# Side-chain swaps in a minibinder against the putative HNH nuclease YajD

The target is YajD, a putative HNH nuclease from the Terrabacteria group, and the sequence here may be just one domain of it. The site consists of helical stretches bearing aromatic, aliphatic and polar side chains, plus a largely polar loop between them.

Target sequence: MPRIRQCRYHDCKKPAYVPKHYCSVHTKYEVEYEKKRQQVFNKKNPKKTKYYNQVIRKRNPIKTEQNRFYHTKEWRTMREVILKRDYYLCQYCKAMGLQNEGNVVDHILPVEKFPEHMRDGKNLVTCCRDCHYWKTRWEEQYYGTGLHHEATDNPALSDIKLIAKLTANLKKQTRENANKSGEKNFIF

The starting binder, 66 residues long: MESPEELLEEGMKILKKKIRELIKEVRKSSDEEYEDEIIERIQKLMPLFEKFSRRRRRLRKEKRRE

A model of the two together, with the target as the first chain:
């Protein structure tokens, strides 16, 4: 059986069915009532509003600017130029003597750490998704980029072959550590 | 009188200095075999810096609660 309450319109004695606050005659006031309740709720939660504006919307202004840049015609033109320059081949794989197709344009120096190089075509190379993934993991350790990492003072590295070797070594070490953990579990 | 936090900070400074020295060494090298050896050493040290950094943050958080 539905619960009922008295209609909240002044002097109305008709029933309203929970969760509504007004009867069928006064249902037009329900929308305004909910708007006022929401306004009171928002006033009583100023920390949530401040958190959203200060943390979620402005968490990293460099990342925000970078995201805006990726949606520009300038970026789309630069991306096409770099892909064609590199013959659609991953430059990190090429540095390691491998031939792989690339469809990502990567910043050699990460924008989070070197925002002055965001538009520098010399800081852009074509790469494959696998190299991009492991280079990002390497950057998190080497520069301290990404969420929950402390920035480091490590020097800028622009040498593609050196970066490719460092990245490949990180991938190898990560796989070896996973194998050692799995090997211990199986032997028991 | 060195606190655990001070020991971690000193250790992090030593690791940072060593990583920078190894980067300079690999940049100078023209011997690929030696270069690869240095790269392995760099990649073994980098996770230690992050581990010490996480431990230092925990100690600072605990100190603020006292």
């Amino acid at each position: 059986m539905p619960r009922i309450r008295q209609c909240r319109y002044h002097d109305c004695k008709k029933p309203a069915y929970v969760p509504k606050h007004y009867c069928s005659v006064h249902t037009k006031y329900e929308v305004e009532y909910e708007k006022k309740r929401q306004q009171v709720f928002n006033k009583k939660n100023p920390k949530k509003t401040k958190y959203y504006n200060q943390v979620i919307r402005k968490r990293n202004p460099i990342k925000t600017e970078q995201n805006r840049f990726y949606h520009t015609k300038e970026w789309r033109t630069m991306r096409e130029v770099i892909l064609k320059r590199d013959y659609y081949l991953c430059q990190y794989c090429k540095a390691m003597g491998l031939q792989n197709e690339g469809n990502v344009v990567d910043h050699i120096l990460p924008v989070e750490k070197f925002p002055e190089h965001m538009r520098d075509g010399k800081n852009l190379v074509t790469c494959c998704r696998d190299c991009h993934y492991w280079k990002t993991r390497w950057e998190e350790q080497y520069y301290g980029t990404g969420l929950h990492h402390e920035a480091t003072d490590n020097p800028a590295l622009s040498d593609i072959k050196l970066i490719a070797k460092l990245t490949a070594n990180l991938k190898k070490q990560t796989r070896e550590n996973a194998n050692k953990s799995g090997e211990k579990n199986f032997i028991f | 009188m060195e606190s655990p936090e001070e020991l971690l900070e000193e250790g992090m400074k030593i690791l940072k200095k060593k990583i920078r020295e190894l980067i300079k060494e690999v940049r100078k090298s023209s011997d690929e075999e030696y270069e690869d050896e240095i790269i392995e050493r760099i990649q073994k040290l980098m996770p230690l810096f992050e581990k010490f950094s996480r431990r230092r943050r925990r100690l600072r958080k605990e100190k603020r609660r006292e």

Two binder helices meet the site, which runs from the target's Trp138 to Gln173. Nothing here is measured: the structures are computed, and each binding change reflects how a model judges that variant's predicted interface. Each variant is compared with the parent, meaning the best design so far.

## Gln43Asn

The predicted grip of the Gln43Asn variant on the target tightens. Gln43, in the binder's second helix, simply rests against the target's Leu166 and Asn169. Asn43 hydrogen bonds to the target's Trp138, Asn169 and the backbone of Leu166. Being one methylene shorter probably puts the amide where these partners can use it. This variant becomes the parent.

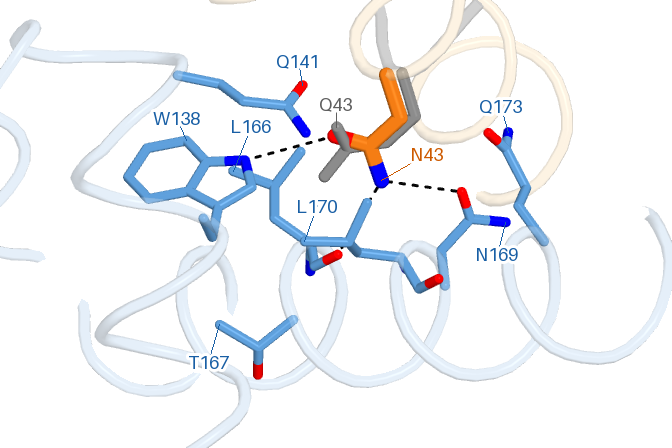
Gln43Asn near the target's Trp138, Leu166 and Asn169, with the old side chain gray, the new one orange and target residues blue. Dashes in these pictures mark polar contacts in a single prediction; the text counts only contacts that most of the models share.

## Met46Leu

If Met46Leu is tested, it is expected to come out ahead of the parent. Both side chains sit in the second helix against the target's Trp138, Gln141 and Tyr142, so the contacts alone don't explain the gain. Compact, less flexible leucine may fit this aromatic patch more snugly. The parent now carries Asn43 and Leu46.

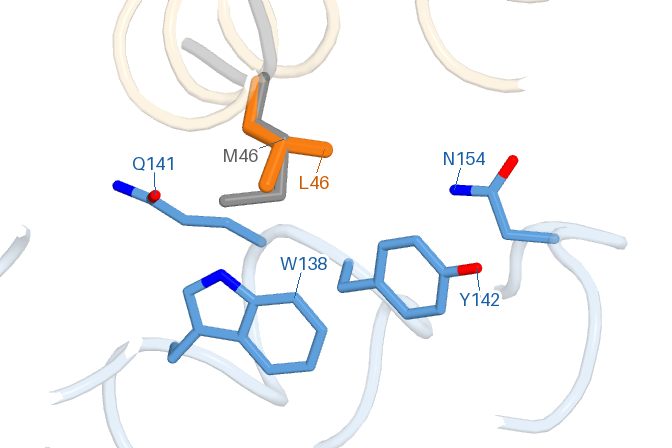
Met46Leu beside the target's Trp138, Gln141 and Tyr142.

## Phe49Tyr

In the model, the Phe49Tyr variant engages the target about as strongly as the parent does. Either ring, on the second helix, only grazes the target's Thr152, and the added hydroxyl finds no partner on the target. The parent keeps Phe49.

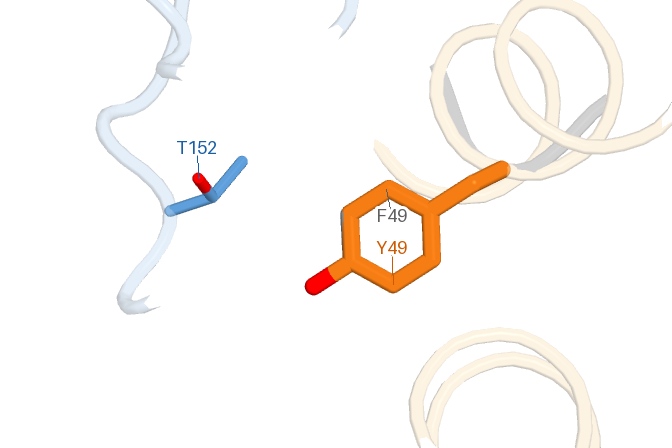
Phe49Tyr with the target's Thr152.

## Ser53Lys

Predicted affinity following Ser53Lys turns out lower. Ser53, further along the second helix, hydrogen bonds to the target's Glu150. Lysine lies against that residue and bonds to its backbone, but forms no salt bridge.

Elsewhere, the binder's Lys16 gains contact with the target's Asp153, while Arg20 loses its salt bridge to Asp153 and Arg27 its bond to the target's Ala156 backbone. The longer side chain may shift how the binder sits along the loop. Ser53 stays.

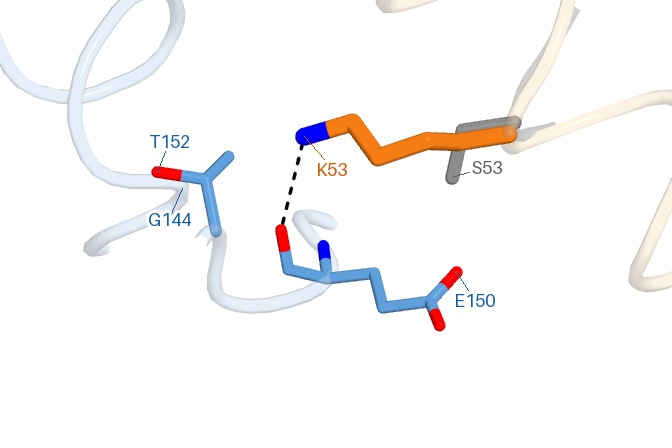
Ser53Lys near the target's Glu150 and Thr152.

## Arg27Phe

The modelled grip of the Arg27Phe variant loosens. Arg27, in the first helix, donates a hydrogen bond to the backbone of the target's Ala156. Phenylalanine cannot do that and leans on the target's Asp159 and Leu162 instead. The new packing apparently doesn't repay the lost bond, and the swap is dropped.

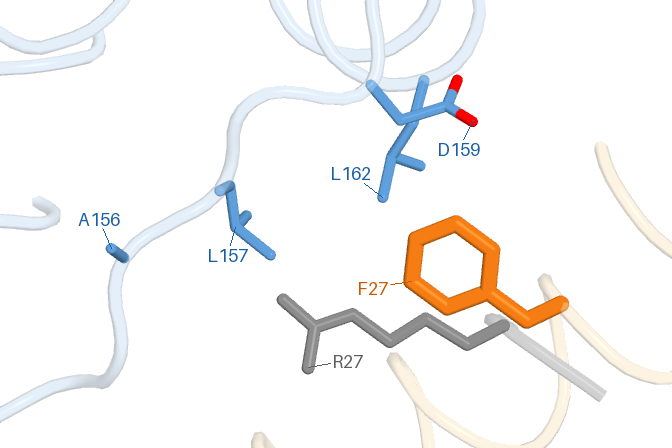
Arg27Phe among the target's Ala156, Asp159 and Leu162.

## Leu46Phe

Put to the test, Leu46Phe is predicted to finish far behind the parent. The ring meets the same target residues as leucine: Trp138, Gln141 and Tyr142. In the first helix, Ile19 and Arg20 pick up contacts with the target's Tyr142 and Pro155, respectively. However, the binder's Lys16 loses its salt bridge to Asp153, and its Glu50 no longer rests on the target's His149. A bulky ring may force the surrounding interface to rearrange. Leu46 stays.

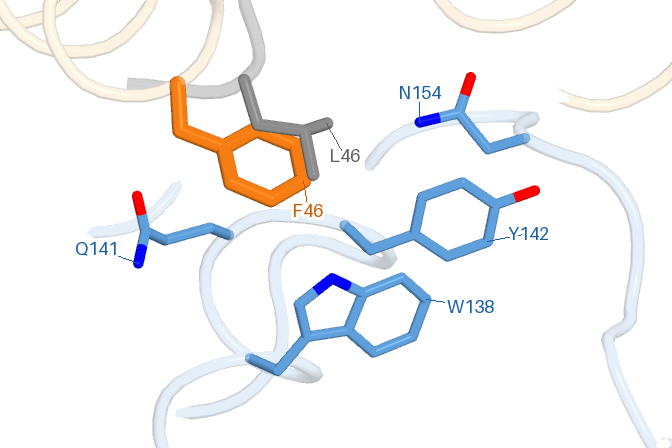
Leu46Phe beside the target's Trp138, Gln141 and Tyr142.

## Ile39Lys

The Ile39Lys variant is computed to engage the target much less strongly than the parent. Ile39, in the second helix, nestles among the target's Leu162, Lys165, Leu166 and Asn169. The model cannot place the variant reliably, so its contacts are unknown. The likely trouble is a charge pushed against leucines and next to the target's own lysine. The swap is discarded.

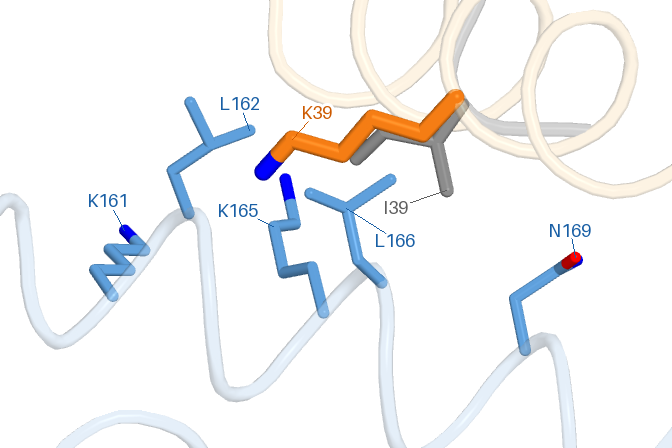
Ile39Lys laid onto the parent's pose, near the target's Leu162, Lys165, Leu166 and Asn169.

## Leu46His

With Leu46His, expected affinity comes out lower. Histidine still reaches the target's Gln141 and Tyr142 but loses leucine's contact with Trp138, while the binder's Ile23 gains one with the target's Pro155. Taken with methionine and phenylalanine, this suggests that the patch prefers a compact aliphatic side chain to a ring, polar or not. The parent keeps its leucine.

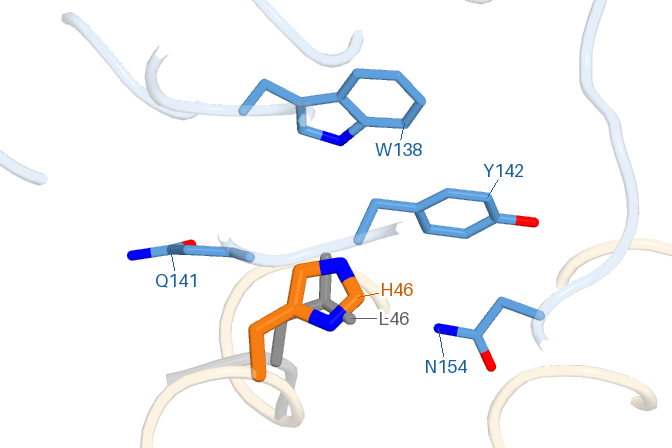
Leu46His next to the target's Trp138, Gln141 and Tyr142.

## Pro47Val

The predicted grip of the Pro47Val variant neither tightens nor loosens appreciably. Pro47, in the second helix, just brushes the target's Gln141. Valine brushes Gln141 and Gln173, and the binder's Glu50 gains a hydrogen bond to Gln141. Valine should suit a helix better than proline, yet no clear benefit shows, and Pro47 remains.

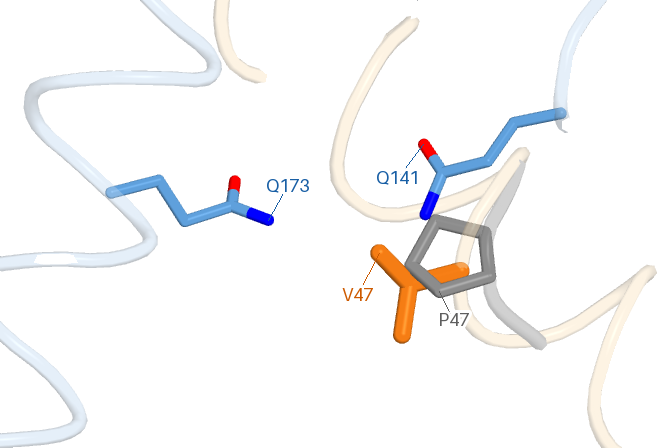
Pro47Val with the target's Gln141 and Gln173.

## Ile42Gln

If Ile42Gln is tested, the model says it should come out well behind the parent. Ile42, in the second helix, presses on the target's Leu166, and with glutamine there is no trustworthy bound structure to inspect. A polar amide is presumably a poor replacement in this hydrophobic contact, though it could also disturb the binder's own packing. Ile42 is retained.

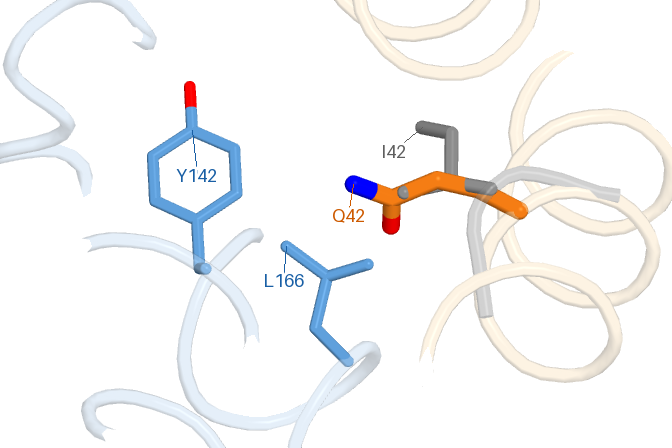
Ile42Gln near the target's Tyr142 and Leu166.

## Glu40Tyr

The Glu40Tyr variant is predicted to hold the target about as firmly as the parent. This second-helix position hydrogen bonds to the target's Gln173 through the backbone, and that bond survives. The tyrosine and the binder's Lys44 both add contact with Gln173, but this seems to count for little at the edge of the site. Glu40 stays.

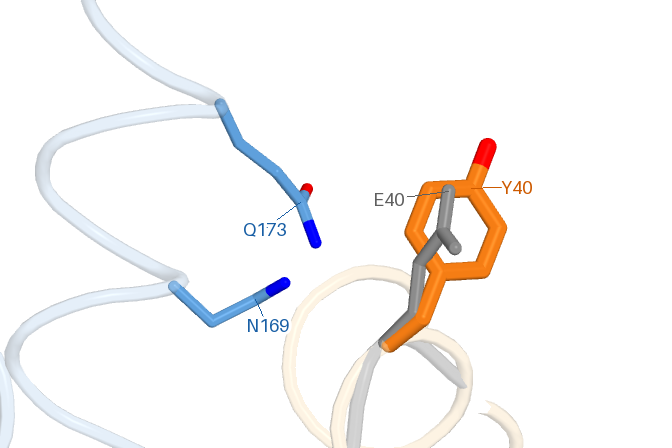
Glu40Tyr beside the target's Asn169 and Gln173.

## Arg20Tyr

Computed affinity after Arg20Tyr is lower. From the first helix, Arg20 lies along the target's Asp153, forming a salt bridge with its side chain and a hydrogen bond with its backbone. Tyrosine gives this up to rest on the target's Pro155. The acidic loop residue appears better served by a positive hydrogen bond donor, and Arg20 is kept.

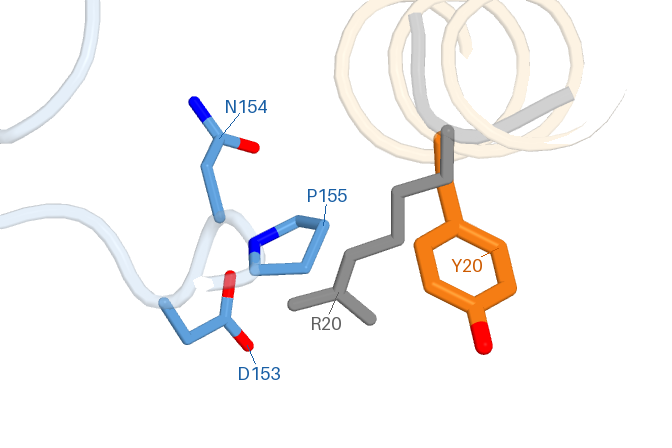
Arg20Tyr by the target's Asp153, Asn154 and Pro155.

## Asn43Arg

The modelled grip of the Asn43Arg variant loosens sharply. Asn43 hydrogen bonds to the target's Trp138, Asn169 and Leu166 backbone, whereas the arginine variant has no dependable docked arrangement. Since asparagine also outperforms glutamine, the space probably suits a short, neutral polar group and struggles to hold a long, charged one. Asn43 remains.

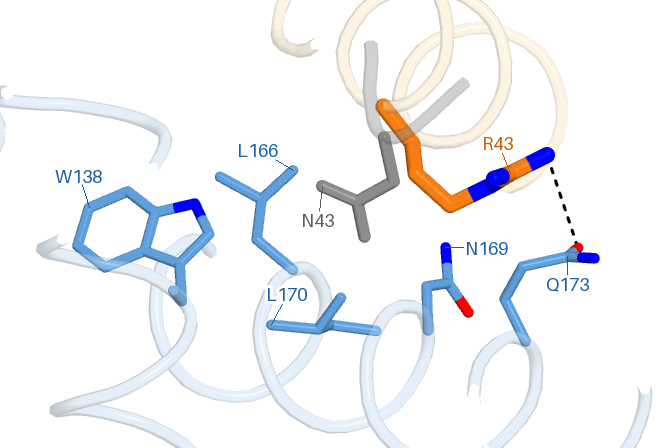
Asn43Arg among the target's Trp138, Leu166, Asn169 and Leu170.

## Glu50Asp

In a test, Glu50Asp is expected to finish roughly level with the parent. Glu50, in the second helix, leans on the target's His149 and hydrogen bonds to it, while the shorter aspartate hardly reaches it. That bond seems to contribute little. The parent is unchanged.

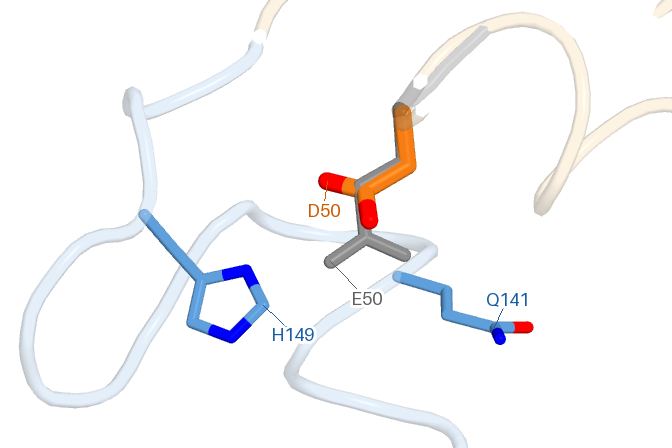
Glu50Asp with the target's Gln141 and His149.

## Asp36Lys

The Asp36Lys variant binds about as strongly as the parent, according to the model. Asp36, early in the second helix, forms a salt bridge with the target's Lys165. Lysine loses that bridge and sits near another positive charge, the target's Lys172. The contacts would suggest a penalty, but solvent may screen these charges, and the binder's neighboring Glu35 may still satisfy Lys165. The swap is not carried forward.

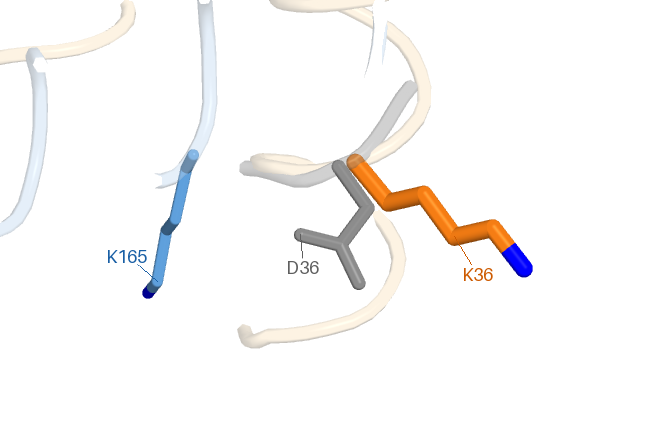
Asp36Lys near the target's Lys165.

## The resulting design

The best design overall combines Gln43Asn and Met46Leu. It is predicted to bind far better than the starting binder, and its interface is modelled with confidence.

Final sequence: MESPEELLEEGMKILKKKIRELIKEVRKSSDEEYEDEIIERINKLLPLFEKFSRRRRRLRKEKRRE

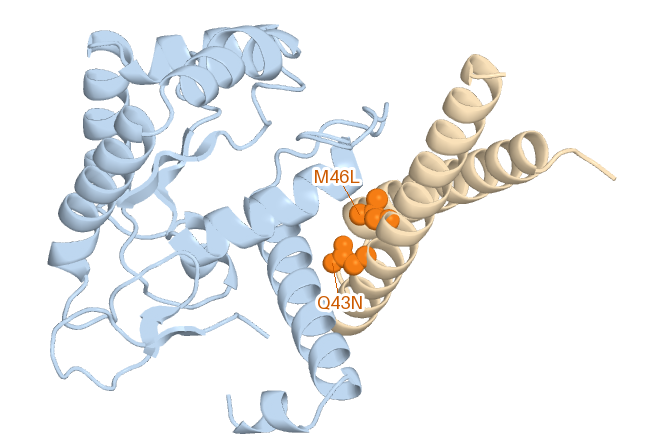
The whole final complex, with the target pale blue, the binder pale orange and the changed side chains, Asn43 and Leu46, as orange spheres.

## What this target wants from a binder

The predictions put most weight on binder positions 39, 42, 43 and 46, along one face of the second helix. They favor isoleucine at 39 and 42, against the target's Leu162 and Leu166 patch. At 43 they favor a short, neutral amide that can bond to the target's Trp138, Asn169 and Leu166 backbone. At 46 they favor leucine against the target's Trp138 and Tyr142.

Along the target's loop, the model prefers polar partners: the binder's Arg20 for Asp153, its Arg27 for the Ala156 backbone and its small Ser53 for Glu150. Binder positions 36, 40, 47, 49 and 50 look more forgiving, though each rests on a single swap.

The predictions argue most strongly against charged side chains at 39 or 43, a polar one at 42 and phenylalanine at 46. They also disfavor histidine at 46, lysine at 53 and trading either loop-binding arginine for an aromatic ring.